# Mutational analysis of a nanobody directed at a dinitrogenase iron-molybdenum cofactor biosynthesis protein

The target is a bacterial dinitrogenase iron-molybdenum cofactor biosynthesis protein with the sequence: MLIGISIRGDHLDAPVDLRLGRAQMFLLVDSDTEQFKTLDPGAGQIQHGAGIQTAQMLLKAGVKAVISGDCGPKAFQVFQAAQVPLYSVTGGTAREALAAWRRQELPVIGQPGGMGHA

The starting binder is a nanobody (VHH) of 126 residues: QVQLQESGGGLVQAGGSLTLSCAVSGLTVSTTDMGWFRQAPGKEREFVAAIYSSGGSTYYTDSVKGRFTISRDNAKNTVFLQMNSLKPEDTAVYYCAADRISGKGFTRTEVFYGYWGQGTQVTVSS

This is the structural model for those sequences.
Amino acid sequence: MLIGISIRGDHLDAPVDLRLGRAQMFLLVDSDTEQFKTLDPGAGQIQHGAGIQTAQMLLKAGVKAVISGDCGPKAFQVFQAAQVPLYSVTGGTAREALAAWRRQELPVIGQPGGMGHA
Amino acid sequence: QVQLQESGGGLVQAGGSLTLSCAVSGLTVSTTDMGWFRQAPGKEREFVAAIYSSGGSTYYTDSVKGRFTISRDNAKNTVFLQMNSLKPEDTAVYYCAADRISGKGFTRTEVFYGYWGQGTQVTVSS
């Protein structure tokens, strides 16, 4: 399935970016083959609503799950309405996050967490 | 609205050649990762070939490498699959597919392809 992971960098060994709405980059990875693309969310060019636009971009790309550190309330609502689960990590690389996700070790975010902009 | 329409399938003898075409509307093939997939009877759909928007590089699954060539005509917004030295195991429905999003990377799995044609039948007789 297609997994979106917020990262700082451009490959599986990049560190996870813990803020979904302000992430530098997303890794779009096939969980079965580990083939991936990067998606620049353009969040730095948007002063408000960056989290909503990022969520909409990820949904349009066809992600079935997202791995990040936290999620603003407006972005969370977009993912919840689309029935796309959010998984939480506290650090490490995208590769480590994907491995933990496969082992079912990542908690699902059940409510919005951050005080950030959406 | 994105539409992909395959043509050029048919019946051909082993050792023969066919050219498949994919007419695309609603997106620009020169800036989109484009691919061909196929599904043989009783099998899962499998990757065949891709032409990537970045630099126009190509990739082929091992079983067709050296026999098949993917190409595009940007002025006609059309993608092609030239199939030479056809074998009975090439018998399948062939699908044209387009990537959902213009990201960076070279992918060969159908999870990245959000737009699909209806398919065209290729039958290779021995």
């Amino acid at each position: 399935m297609l997994i979106g992971i917020s990262i700082r960098g451009d490959h599986l060994d990049a560190p996870v970016d813990l803020r979904l709405g302000r992430a530098q980059m997303f890794l779009l990875v096939d969980s079965d083959t580990e083939q991936f693309k990067t998606l620049d969310p353009g969040a730095g060019q948007i002063q408000h609503g960056a989290g909503i636009q990022t969520a909409q971009m990820l949904l349009k790309a066809g992600v079935k799950a997202v791995i990040s550190g936290d999620c603003g309330p407006k972005a969370f609502q977009v993912f919840q309405a689309a029935q796309v689960p959010l998984y939480s990590v506290t650090g490490g690389t995208a590769r480590e996050a994907l491995a933990a996700w496969r082992r079912q070790e990542l908690p699902v975010i059940g409510q919005p967490g951050g005080m950030g902009h959406a | 609205q994105v539409q992909l329409q395959e043509s050029g399938g048919g019946l051909v003898q082993a050792g023969g050649s066919l050219t498949l075409s994919c007419a695309v509307s609603g997106l620009t093939v020169s800036t989109t990762d484009m691919g061909w997939f196929r599904q043989a009877p009783g099998k899962e759909r499998e990757f065949v070939a891709a032409i990537y928007s970045s630099g126009g590089s190509t990739y082929y699954t091992d079983s067709v490498k050296g026999r098949f060539t993917i190409s595009r005509d940007n002025a006609k917004n059309t993608v092609f699959l030239q199939m030479n030295s056809l074998k009975p195991e090439d018998t399948a429905v062939y699908y044209c597919a387009a990537d959902r999003i213009s990201g960076k990377g070279f992918t060969r799995t159908e999870v990245f392809y959000g737009y699909w044609g209806q398919g065209t039948q290729v039958t290779v007789s021995s």

Residues are numbered sequentially along each chain, not by an antibody scheme. Every structure and effect described here is a prediction, and none rests on a binding measurement.

The site comprises target strand residues L2, L28 to D30 and Q35 to L39, loop residue T33, and a helix bearing M57, K60 and A61. It offers hydrophobic side chains, accessible backbone and charges of both signs. The starting nanobody meets it through CDR3 and one residue of CDR1. Each mutant is built from and compared with the best design so far, called the template.

(1) D33→N alters the binder's CDR1 aspartate, which forms a salt bridge with target K37. The mutation is predicted to weaken binding greatly, and the mutant cannot be placed on the target with confidence. Asparagine has nearly the shape of aspartate but no charge, so the lost ion pair may matter in this template, although one substitution cannot show that the position requires an acid.

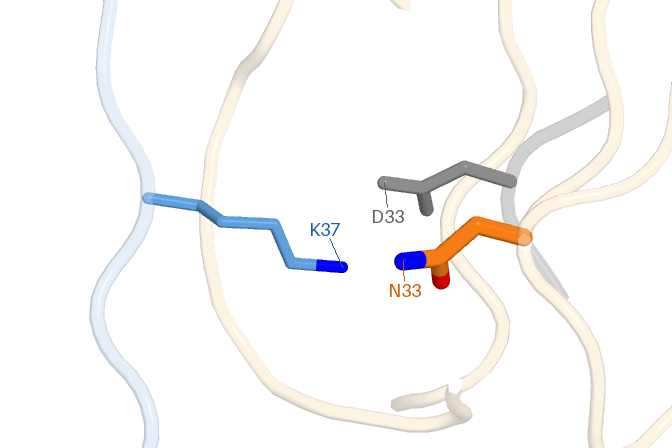
D33→N beside target K37, with the old side chain in gray, the new one in orange and the target in blue. Dashes in these pictures mark polar contacts in a single prediction; the discussion ignores those that don't recur across predictions.

(2) V111→I adds one carbon to a CDR3 side chain that rests against target D30. This is expected to hurt, and valine stays. No reliable arrangement of the complex emerges, so a shortage of room for isoleucine is only a conjecture.

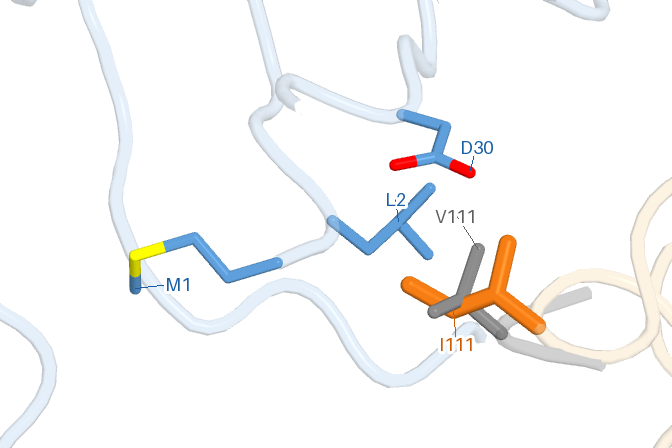
V111→I with target M1, L2 and D30.

(3) K104→Y replaces a binder lysine whose main chain hydrogen-bonds to both the backbone and the side chain of target T38. The change is expected to reduce affinity. The mutant's position on the target is uncertain. Since the original bonds do not involve the lysine side chain, tyrosine may act indirectly, through the shape of the loop.

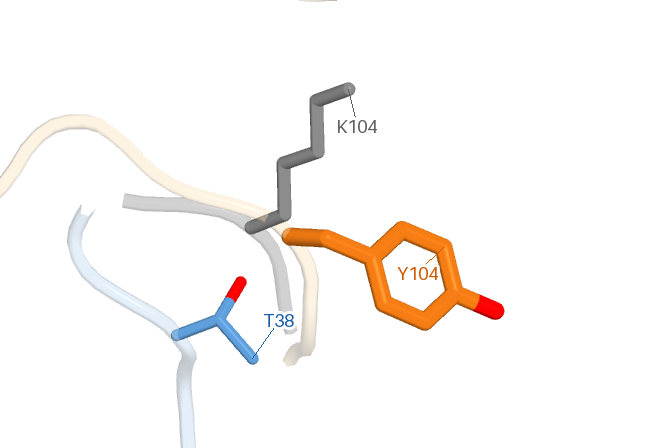
K104→Y next to target T38.

(4) R108→T and F112→K are made together in CDR3. The backbone of R108 hydrogen-bonds to target Q35, while F112 lies among target L2, L28, V29, D30, Q35, F36 and K37. The pair is predicted to diminish binding severely, and no dependable model of the complex results. Placing a charge in the partly hydrophobic seat of the phenyl ring is a plausible cause, but the two mutations are not separated here.

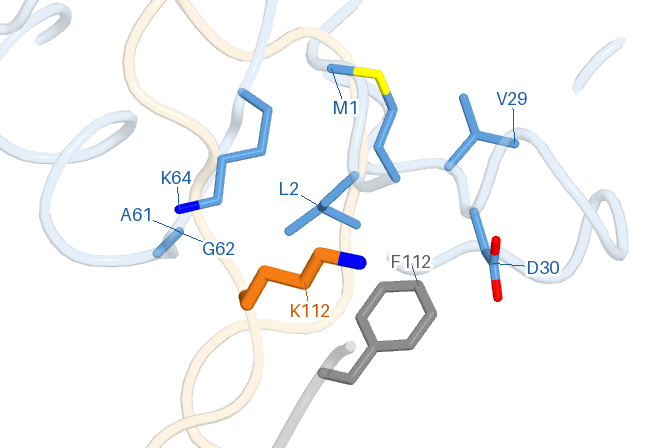
F112→K, overlaid on the template's pose, with target M1, L2, V29, D30, A61, G62 and K64.

(5) D99→E lengthens a binder acid that lies against target K37 and forms a salt bridge with it. Alongside it, T109→S removes a methyl group from a residue that hydrogen-bonds to target D30 and touches T33. Together they are predicted to strengthen binding, and this mutant becomes the template. E99 keeps both interactions with K37, while S109 keeps its hydrogen bond and rests on D30 instead of T33. Elsewhere, binder I101 trades target L39 for K60, binder R100 leaves target G62, and binder F112 leaves target D30. The longer acid may reach the lysine more comfortably, though this mutant alone cannot assign credit to either change.

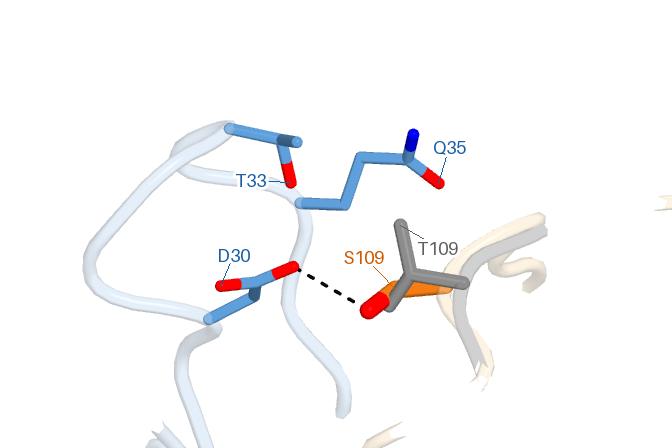
T109→S among target D30, T33 and Q35.

(6) G105→D gives a side chain to a CDR3 glycine that only grazes target K37. It is predicted to be harmful and is not kept. The aspartate contacts K37 and hydrogen-bonds to the backbone and side chain of target T38. However, binder K104 loses its main-chain pairing with T38, and binder F112 loses contact with target V29. The new bonds apparently fail to repay the disturbance to the loop.

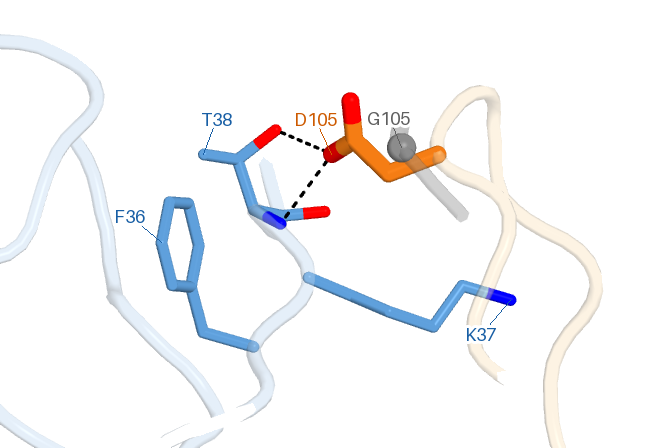
G105→D with target F36, K37 and T38.

(7) F112→Q puts a polar amide in place of the binder ring that sits against target L2, L28, V29, Q35, F36 and K37. Affinity is expected to be sharply reduced, and no bound arrangement can be assigned with confidence. As a single mutation, it shows that position 112 matters in its own right, probably because glutamine cannot supply the broad nonpolar face of phenylalanine.

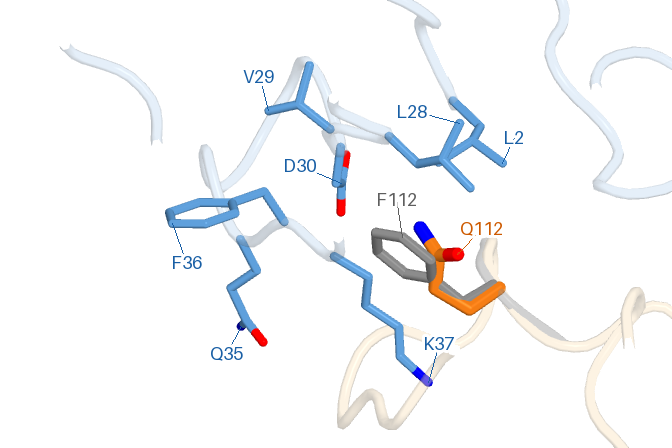
F112→Q, superimposed on the template's pose, amid target L2, L28 to D30 and Q35 to K37.

(8) K104→S shortens the binder residue whose backbone pairs with that of target T38. The mutation is predicted to diminish binding. Serine retains the same hydrogen bond, so the contacts do not explain the result. Lysine, preferred over both a large aromatic and a small polar residue, remains in the template.

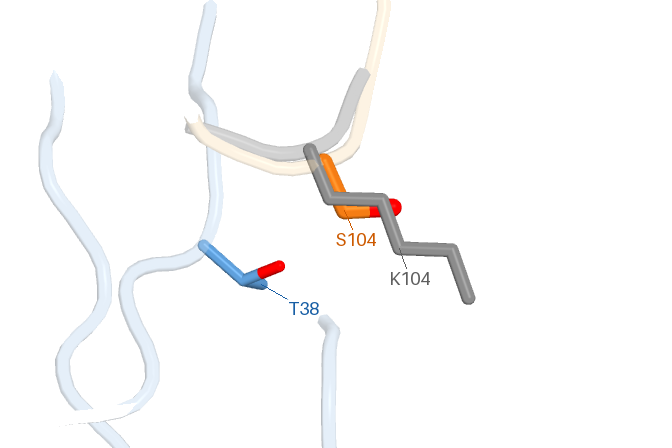
K104→S beside target T38.

(9) G103→Y introduces a large ring at a binder glycine that lightly brushes target K37 and T38. This is expected to hurt considerably. The tyrosine reaches target L28, K37 and A61 and hydrogen-bonds to the A61 backbone, while binder R100 and S109 pick up target G62 and Q35, respectively. In exchange, binder E99 no longer lies against K37, and binder F112 loses target V29 and Q35. The ring seems to make room for itself at the expense of more valuable packing.

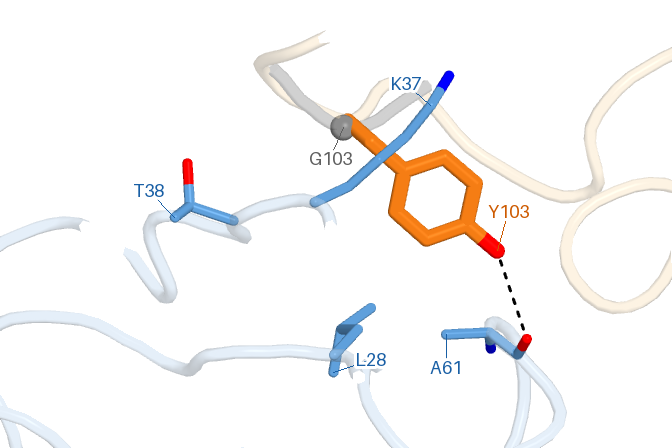
G103→Y with target L28, K37, T38 and A61.

(10) I101→Y replaces the binder isoleucine that leans on the target helix at M57, K60 and A61. The substitution is predicted to weaken binding. Tyrosine keeps A61 and adds target L39 but gives up M57 and K60. Binder R100 also loses K60, while the backbone of binder S109 gains a hydrogen bond to target Q35. A compact aliphatic side chain probably holds this part of CDR3 against the helix better.

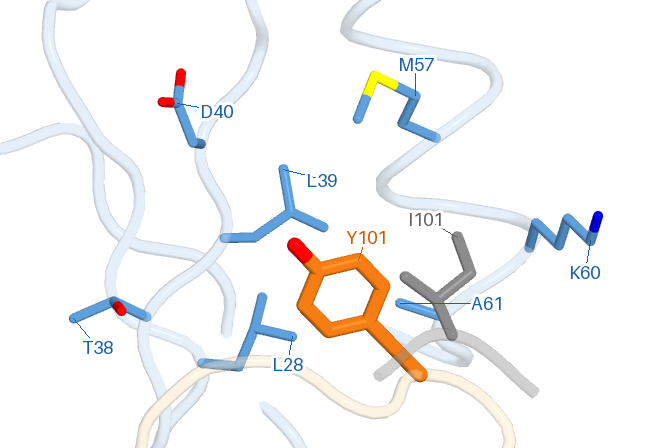
I101→Y near target L28, L39, M57, K60 and A61.

(11) R100→W and F112→A combine a new ring at the binder residue touching target K60 with removal of the ring lodged against target L2, L28, V29 and Q35 to K37. The combination is predicted to be very harmful, and the mutant has no trustworthy placement. Given the glutamine result, losing F112 could suffice to explain this, and the effect of W100 by itself is unknown.

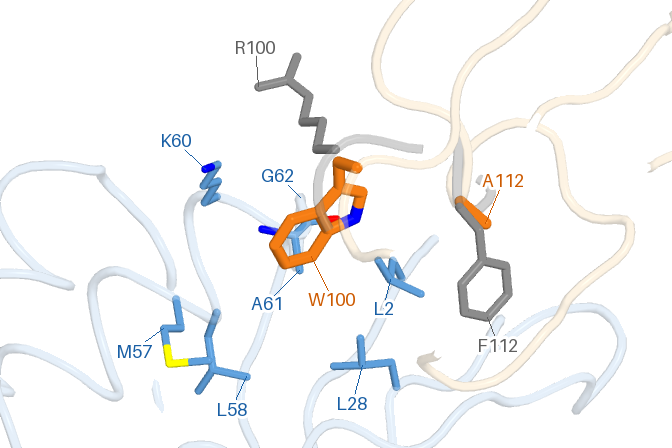
F112→A and R100→W, laid onto the template's pose, with target L2, L28, M57, K60 and A61.

(12) F112→W keeps an aromatic binder residue against the same target strands but enlarges it. The mutation is expected to reduce affinity greatly, so phenylalanine stays. The modelled complex is too uncertain to reveal new contacts. Aromatic character alone appears insufficient, and the site probably selects for size and shape as well.

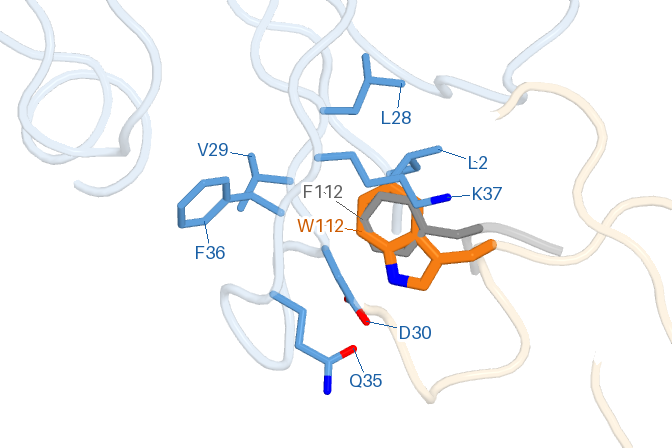
F112→W surrounded by target L2, L28 to D30 and Q35 to K37.

(13) E99→D restores the binder's original acid while retaining S109. In the template, the glutamate both lies against target K37 and pairs with its charge. The reversion is predicted to diminish binding, and E99 is kept. Aspartate preserves the salt bridge but not the packing, and binder V111 loses target L2. This isolates a benefit of the longer side chain when S109 is present, perhaps through better spacing between loop and target. Whether T109→S contributes remains unresolved.

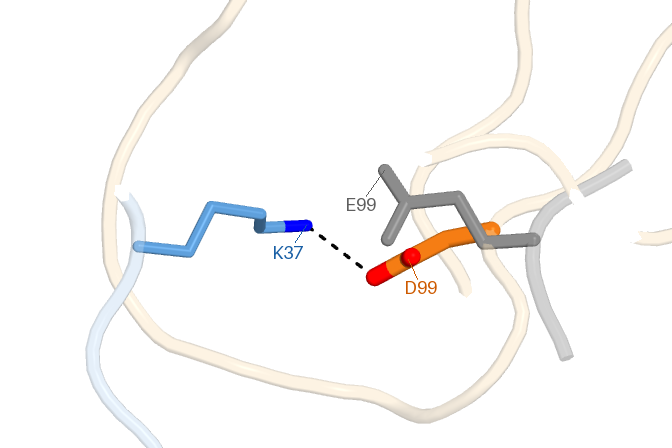
E99→D next to target K37.

(14) D33→W exchanges the CDR1 aspartate, still salt-bridged to target K37, for a bulky neutral residue. It is predicted to boost binding, and the mutant becomes the template. Tryptophan makes only glancing contact with K37, and the gains appear in CDR3. There R100 hydrogen-bonds to the backbone of target K60, I101 regains target L39, and the G105 backbone hydrogen-bonds to K37. Both asparagine and tryptophan remove the charge, so charge alone cannot account for their opposite outcomes. The indole may support CDR3 in a way that asparagine cannot, or the intervening mutations at 99 and 109 may have made this salt bridge dispensable.

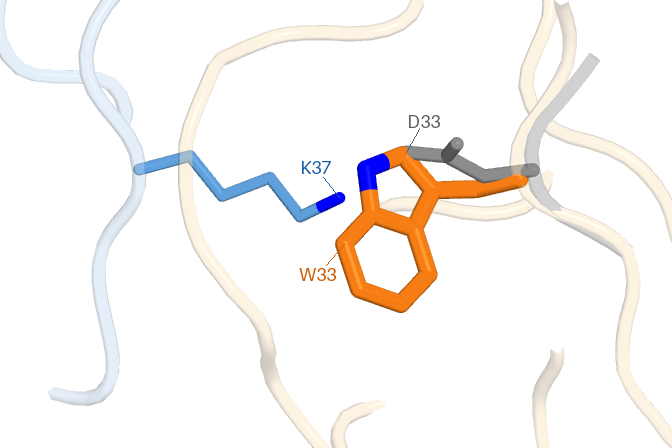
D33→W beside target K37.

(15) R108→S shortens a binder arginine that rests on target Q35 and hydrogen-bonds to it through the main chain. The mutation is expected to enhance affinity and is carried forward. Serine keeps the main-chain bond and replaces the packing with a side-chain hydrogen bond to Q35. A short hydroxyl plausibly suits this nearby amide better than a long, flexible cation.

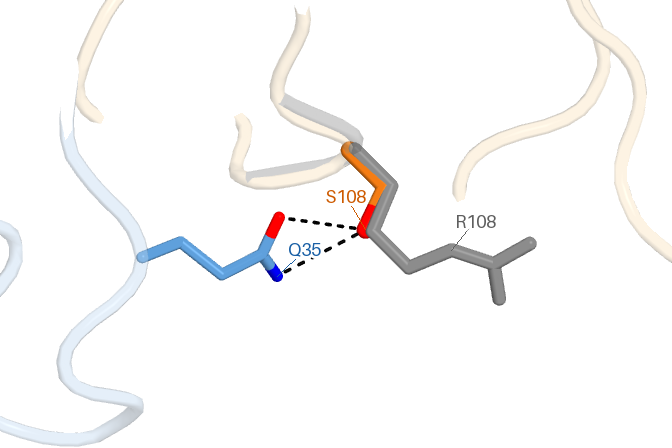
R108→S with target Q35.

The best design overall is mutant 15, which carries D33→W, D99→E, R108→S and T109→S. Its interface is modelled with confidence, and the mutations together are predicted to strengthen binding greatly over the start.

Its sequence is: QVQLQESGGGLVQAGGSLTLSCAVSGLTVSTTWMGWFRQAPGKEREFVAAIYSSGGSTYYTDSVKGRFTISRDNAKNTVFLQMNSLKPEDTAVYYCAAERISGKGFTSSEVFYGYWGQGTQVTVSS

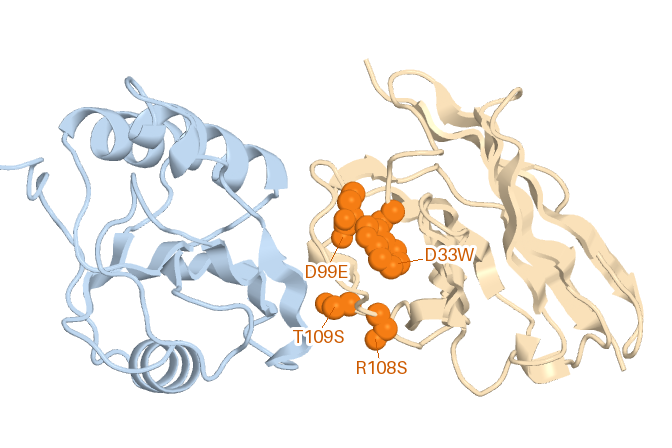
The whole final complex, with the target in pale blue, the binder in pale orange and the side chains that differ from the start as orange spheres.

For this target, the predictions favor an interface carried by CDR3, with phenylalanine at binder position 112 seated on the strands around target L2 and L28. They favor glutamate at 99 against target K37, isoleucine at 101 against the helix, and valine at 111 beside target L2 and D30. Small hydroxyl side chains at 108 and 109 suit target Q35 and D30, although only the serine at 108 is shown to help on its own. Lysine is preferred at 104, whose backbone pairs with target T38. Tryptophan is preferred at 33, at least alongside E99 and S109, despite making little direct contact.

The predictions disfavor a polar or larger replacement for binder F112, bulkier residues at 101 and 111, and asparagine at 33 in the starting background. They also favor leaving binder G103 and G105 alone, since the side chains tried there add contacts of their own while displacing those the loop already makes.